Client: The site on this bacterial Tc1-like transposase DDE domain-containing protein combines greasy side chains, an open strand edge and acidic loops. How does a 65-residue minibinder satisfy all three?

The target is: MGLDNVDVWFQDEARFGQQNTTTRLWAKRGSRPRAVKQQQFEYAYLFGSACPARGIGEALVVPWVNKDIMVEHLKQISAVTEKGRHAVVIMDGAGWHTDDIAEQFSNVSIIKLPPYSPELNPIEQVWSWLRQHYLANQSFTDYQDIVSKVCTAWNRFLERADRVTQKCTRDWIDLIS

The starting binder is: NENEELYYEILRRLEESYRESKSERARRLAAFLIRILKKVGPRDAEILVKPEKREEFLDLFGPDQ

Modelled complex:
């Protein structure tokens, strides 16, 4: 099997959400402000991967980050990789490093990169684009609203994946070249 | 060490693919991966492959035959 049969995926996690408005930020008239325990930040994590050559992506939106969720994300990539092809997943180094995380997949391999090279990780450009074009000027009412809006934004990105990915792919190739 | 050896073996095969592949897709992918690996360096990239799978893994980066 050679490089022409390899699908390269770029993977990362991004956090979306907002501080809950129930956090006390004002002082009562005629008294010193009293500290109230900071209680609620509502966030969701997007595990996202893109395969620029195919113009496709896979994602999970979840309340926290762990190894089991990464395995579920790799299942998504494995499932969409055609017979006779192999997915090489390029990801930022997380806190978990186990040689066995991809072991359960015969068609997936992992290369971890240090997290300090954002100009080489195309997925960082996707995060910026989601924030600027689909999530800008949005407010979130609760966790389920965050999930819904992030999923919608991701799906809107995919609707234009061939054009957006082609533009981003030309930029990536120019930067690589 | 072993990770550094994998790094250079991947890089060598990617350079072969860049030179020898007739596929524009494969040449572009090879050039892209070469740049990423060279930017990161042999000590900072972590390659997760079991020893018994190394030959099969390395063949992924070479020219099609």
């Amino acid at each position: 099997m050679g490089l022409d049969n390899v699908d390269v995926w770029f993977q990362d996690e991004a956090r979306f959400g907002q501080q809950n408005t129930t956090t006390r930020l004002w002082a009562k008239r005629g008294s010193r402000p009293r500290a109230v325990k900071q209680q609620q930040f509502e966030y969701a994590y997007l595990f996202g991967s893109a395969c620029p050559a195919r113009g496709i992506g896979e994602a999970l939106v979840v309340p926290w980050v762990n190894k089991d969720i990464m395995v579920e994300h790799l299942k998504q990539i494995s499932a969409v990789t055609e017979k006779g092809r192999h997915a090489v997943v390029i990801m930022d180094g997380a806190g978990w490093h186990t040689d066995d995380i991809a072991e359960q997949f015969s068609n997936v391999s992992i290369i971890k990169l240090p997290p300090y090279s954002p100009e080489l990780n195309p997925i960082e450009q996707v995060w910026s684009w989601l924030r600027q074009h689909y999530l800008a000027n949005q407010s979130f009412t609760d966790y389920q609203d965050i999930v819904s809006k992030v999923c919608t934004a991701w799906n809107r990105f995919l609707e234009r994946a061939d054009r957006v990915t082609q533009k981003c792919t030309r930029d990536w190739i120019d930067l690589i070249s | 060490n072993e990770n550094e050896e994998l790094y250079y073996e991947i890089l060598r095969r990617l350079e072969e693919s860049y030179r020898e592949s007739k596929s524009e897709r494969a040449r572009r992918l090879a050039a892209f991966l070469i740049r990423i690996l060279k930017k990161v360096g042999p000590r900072d990239a972590e390659i997760l492959v079991k020893p018994e799978k190394r030959e099969e893994f390395l063949d992924l980066f070479g020219p099609d035959q």

Consultant: Each swap tests that against the parent, the best design so far. All structures and binding changes here are computed, with no measurement to confirm them.

Client: Binder A26, in helix 2, rests against target D4. Is A26→F a gain or a loss?

Consultant: A large predicted loss. The ring still touches D4, but binder S23 and R25 lose hydrogen bonds to target D4 and V6, suggesting that bulk pries this polar cluster apart.

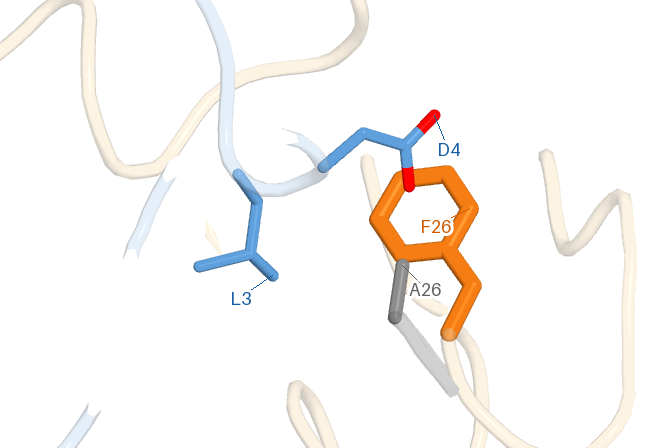
A26→F near target L3 and D4, with the old side chain gray, the new one orange and target residues blue. Throughout, dashed lines are the polar contacts of just the one model drawn; the text goes by what most predictions agree on, which may be fewer bonds.

Client: Binder L29, on the same helix, touches target L3 and V8. Tell me if L29→Y compromises binding.

Consultant: Yes, predicted binding suffers. Tyrosine keeps both contacts and adds target A53, but binder R25 loses its hydrogen bond to target V6. A polar ring may fit this greasy patch poorly.

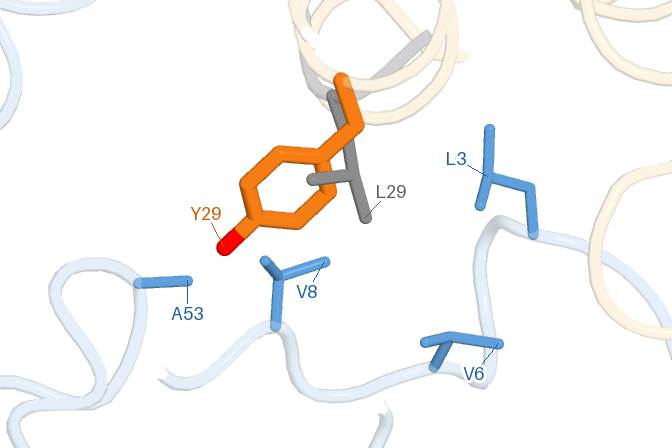
L29→Y with target L3, V6, V8 and A53.

Client: Binder L48, in the strand, pairs backbones with target I110 and touches K112. Rank L48→D against the parent.

Consultant: They look equivalent in the model, so the parent stays. Aspartate trades those contacts for a hydrogen bond to target T98 and contact with D99, which may compensate.

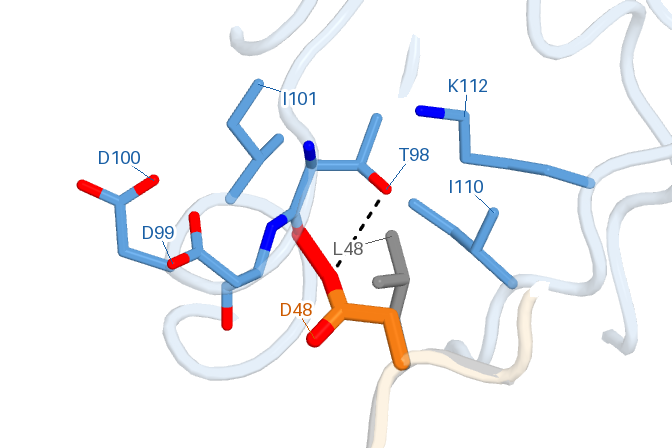
L48→D with target T98, D99, I110 and K112.

Client: Binder S23, in a loop, hydrogen-bonds to target D4. Does S23→R tighten or loosen the modelled complex?

Consultant: It loosens it greatly. Arginine cannot be placed reliably, so the reason is uncertain; it may be too long to replace serine's short hydrogen bond.

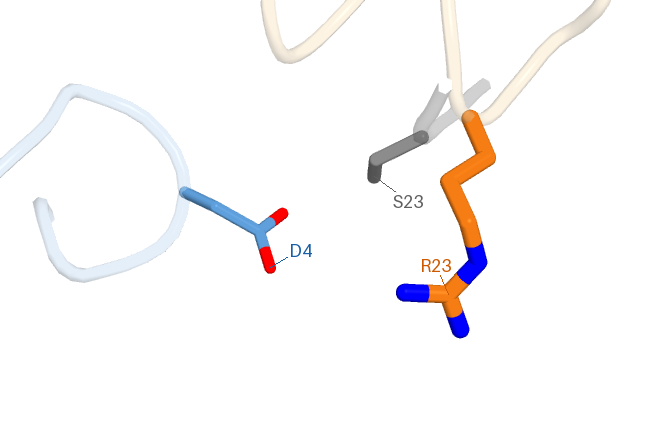
S23→R near target D4, with the variant laid onto the parent's pose.

Client: Binder loop residue K50 forms a salt bridge with target E103. K50→L would impair recognition: true?

Consultant: Not true; predicted recognition holds steady, and the parent stays. Leucine still touches E103, so that bridge seems dispensable. Binder R25 also loses its bridge to target D7.

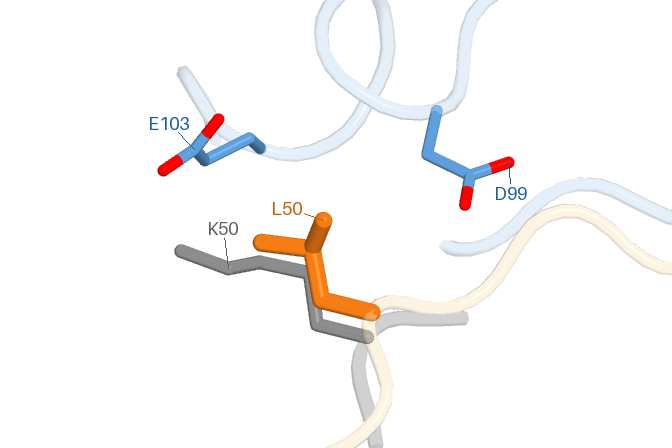
K50→L with target D99 and E103.

Client: Binder R35, in helix 2, hydrogen-bonds to target L175's backbone and touches I176. Is it correct that R35→Y outperforms the parent?

Consultant: Incorrect; it is predicted to underperform. Tyrosine lies against target W172 instead, and binder G62 loses its backbone bond to target L3. Arginine's reach to the target backbone probably matters.

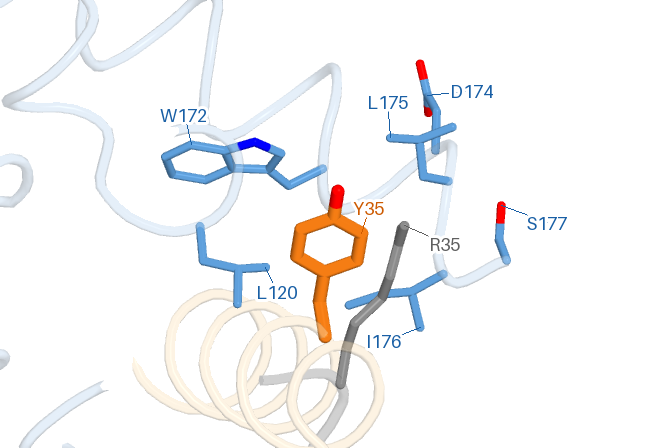
R35→Y with target W172, L175 and I176.

Client: Binder L14, in helix 1, meets target L3. Is L14→I a gain or a loss?

Consultant: Seemingly a loss, by prediction. Isoleucine makes no lasting target contact. It is just as greasy, so leucine's shape probably provides the fit.

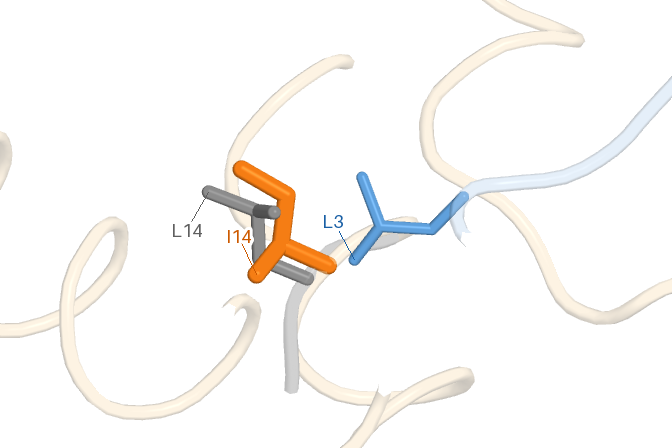
L14→I beside target L3.

Client: Binder K39, in helix 2, forms a salt bridge with target E119 and touches L120. Does K39→F compromise binding?

Consultant: Yes, computed binding weakens. Phenylalanine keeps L120 but cannot pair with E119, a likely cost. Binder D44 and F61 also lose contacts.

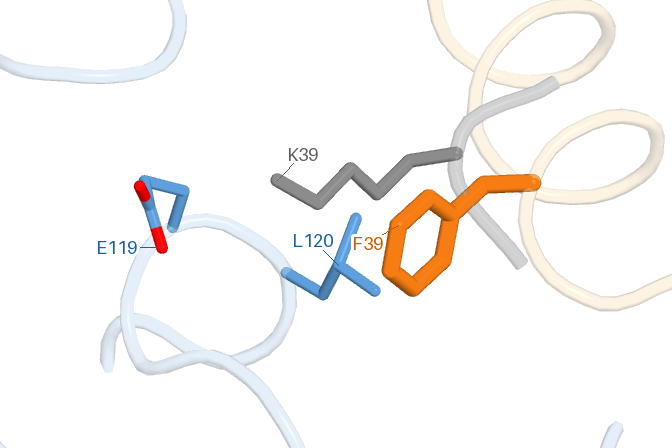
K39→F with target E119 and L120.

Client: Binder E52 sits in a loop with no stable target contact. Which binds more strongly, E52→G or the parent?

Consultant: The variant is predicted stronger and becomes the parent. Glycine makes no stable contact either. Elsewhere, binder R28 gains target D174 and L175, and binder L29 gains target V6, while some contacts near the target's N-terminus lapse. Loop flexibility or less negative charge may help, but the contacts don't settle it.

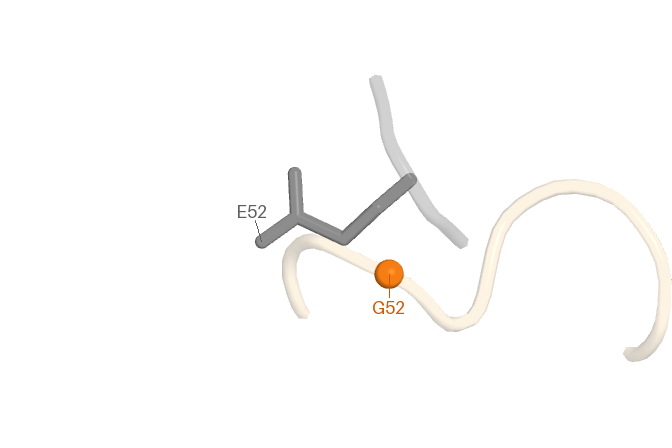
E52→G, with no target residue close enough to draw.

Client: Binder E46, in the strand, holds target K112 by a backbone hydrogen bond and a salt bridge, near target D99. Does E46→R tighten or loosen the complex?

Consultant: It tightens the modelled complex and is carried forward. Arginine keeps the backbone bond and bridges to D99 instead, probably turning repulsion between two acids into attraction.

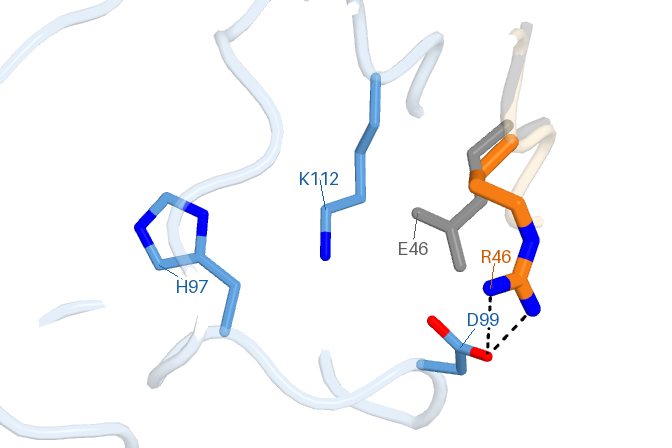
E46→R with target H97, D99 and K112.

Client: In this round, binder L48 touches target D99, I101, I110 and K112. L48→Y would impair recognition: true?

Consultant: True, predicted recognition falls sharply. Tyrosine keeps the backbone pairing but trades target I101 for T98, and binder R46 loses its bridge to D99. Since aspartate is tolerated in the earlier parent, bulk is the likelier problem than polarity.

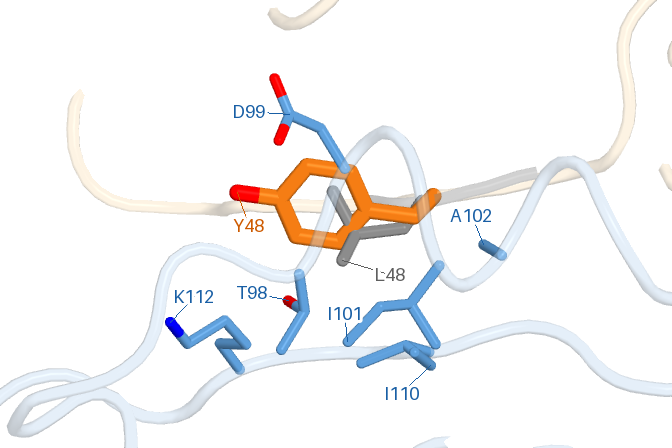
L48→Y with target T98, D99, I101, I110 and K112.

Client: Back to binder S23 and its hydrogen bond to target D4. Is it correct that S23→H outperforms the parent?

Consultant: No, it underperforms in the model. Histidine only grazes D4. Together with the arginine result, this suggests the position needs a small hydrogen-bond donor.

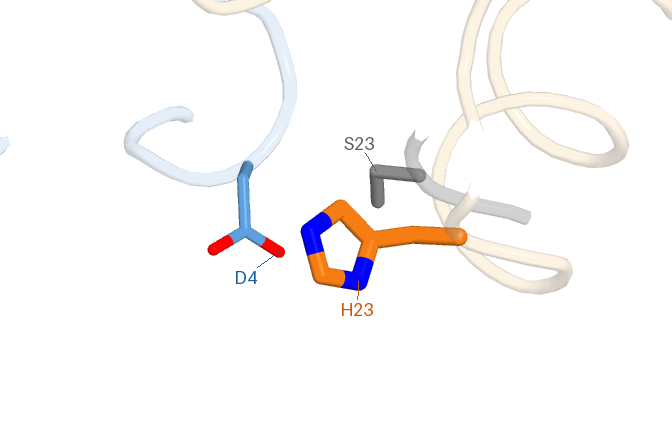
S23→H beside target D4.

Client: Binder F32, in helix 2, lies against target F10, I90, W172 and L175. Is F32→L a gain or a loss?

Consultant: Seemingly neither; a predicted wash, so F32 stays. Leucine touches target I176 instead, while binder L33 and I36 pick up target V8 and F10, perhaps covering for the missing ring.

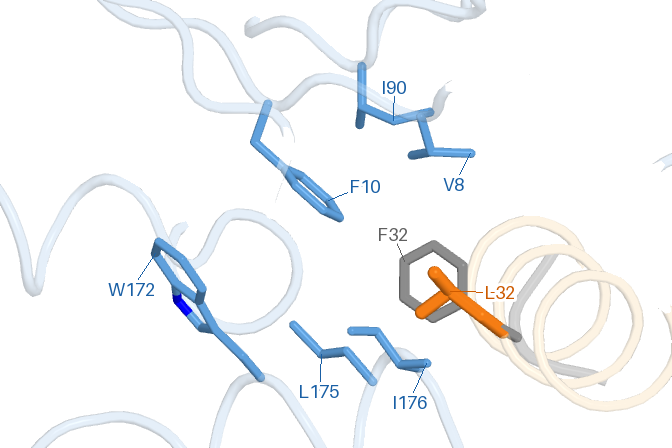
F32→L with target F10, I90, W172, L175 and I176.

Client: Binder L60, in helix 3, touches target V6 and H86 and pairs backbones with L3. Tell me if L60→Q compromises binding.

Consultant: Yes, severely, by prediction. Glutamine keeps the backbone bond and H86 but loses V6. A polar amide is probably costly to bury there.

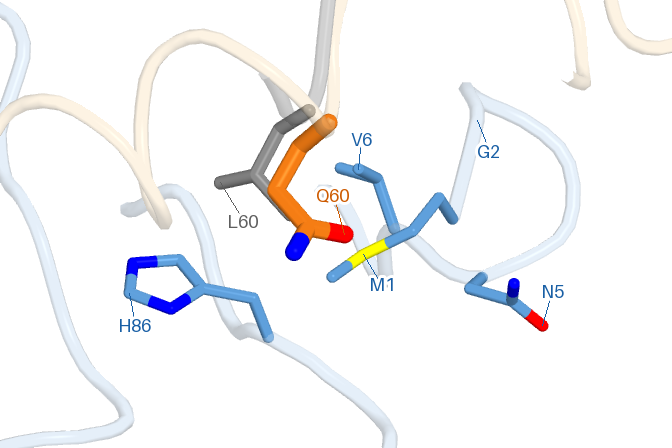
L60→Q with target M1, V6 and H86.

Client: Binder I36, in helix 2, touches target L120. Rank I36→L against the parent.

Consultant: The variant appears stronger in the model and becomes the parent. Leucine reaches target I90 and W172, and binder R35 and K39 also engage that tryptophan, R35 through a hydrogen bond to its backbone. Moving the side chain's branch outward may seat the helix better.

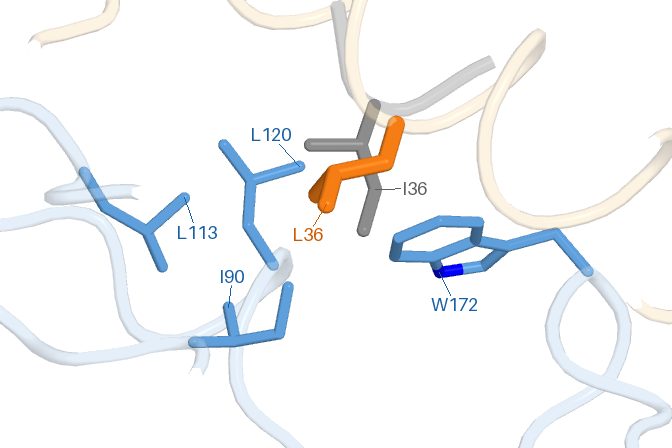
I36→L with target I90, L113, L120 and W172.

Client: Binder L14 still rests on target L3. Does L14→K tighten or loosen the complex?

Consultant: It greatly loosens the modelled complex. Lysine still touches L3, but helix 2's contacts shift and binder R35 lets go of target W172. A charge probably suits this greasy contact poorly.

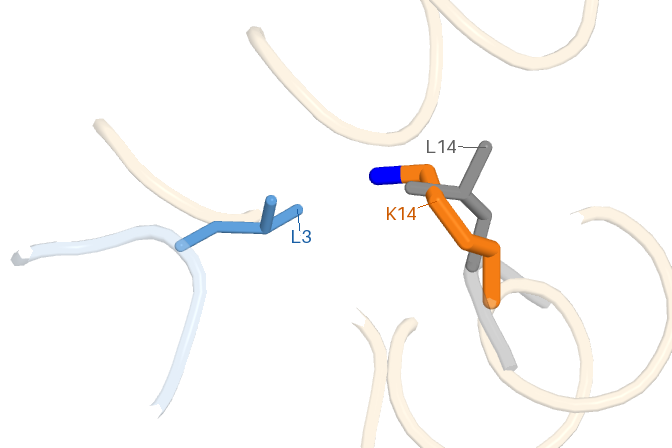
L14→K beside target L3.

Client: Binder K50 now lies against target E103 and F105. K50→D would impair recognition: true?

Consultant: True, and the predicted loss is large. Aspartate scarcely reaches E103 and loses F105, while binder R35 loses its bond to target W172. With leucine tolerated earlier, the likely trouble is a short acid facing another acid.

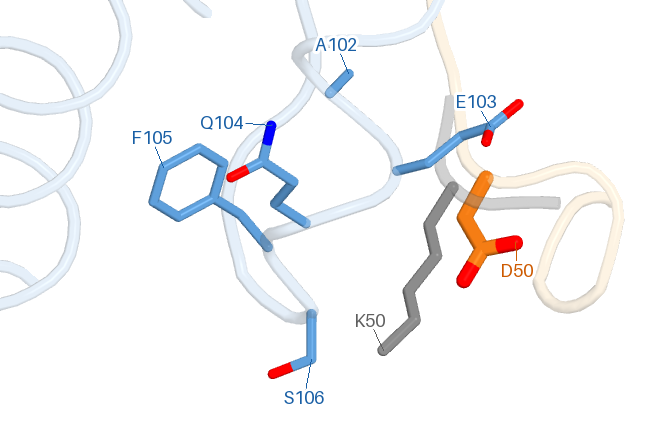
K50→D with target E103 and F105.

Client: Which design comes out best overall?

Consultant: The one carrying E52→G, E46→R and I36→L. It is predicted to bind far better than the start, with a confidently modelled interface.

Its sequence is: NENEELYYEILRRLEESYRESKSERARRLAAFLIRLLKKVGPRDARILVKPGKREEFLDLFGPDQ

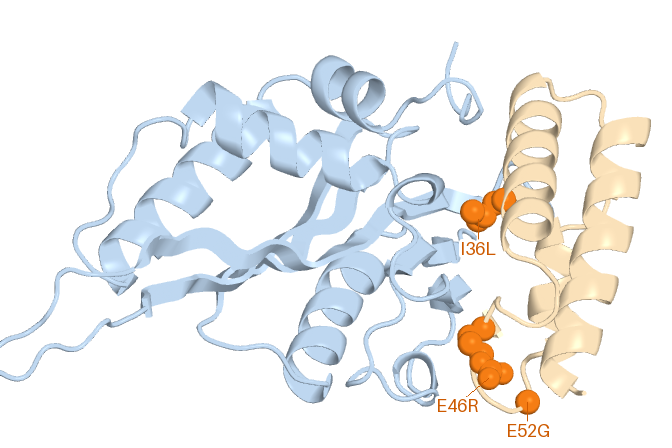
The final complex, with the target pale blue, the binder pale orange and the side chains changed from the start as orange spheres.

Client: So what does this target want from a binder?

Consultant: The predictions favor a closely fitted hydrophobic face. Binder leucines at 14, 29 and 60 cover the patch around target L3, V6 and V8, and another at 36 meets target I90 and W172. Binder position 32 accepts phenylalanine or leucine.

Around that face, they favor a binder strand paired with target I110 and K112, arginine at 46 near target D99, and arginine at 35 reaching the target backbone. Lysine is preferred to phenylalanine at binder 39, and glycine to glutamate at 52. Binder S23 and A26 are best kept small beside target D4.

They disfavor new aromatic rings at binder 23, 26, 29, 35, 39 and 48, isoleucine or lysine at 14, a polar amide at 60, and an acid at 50 facing target E103.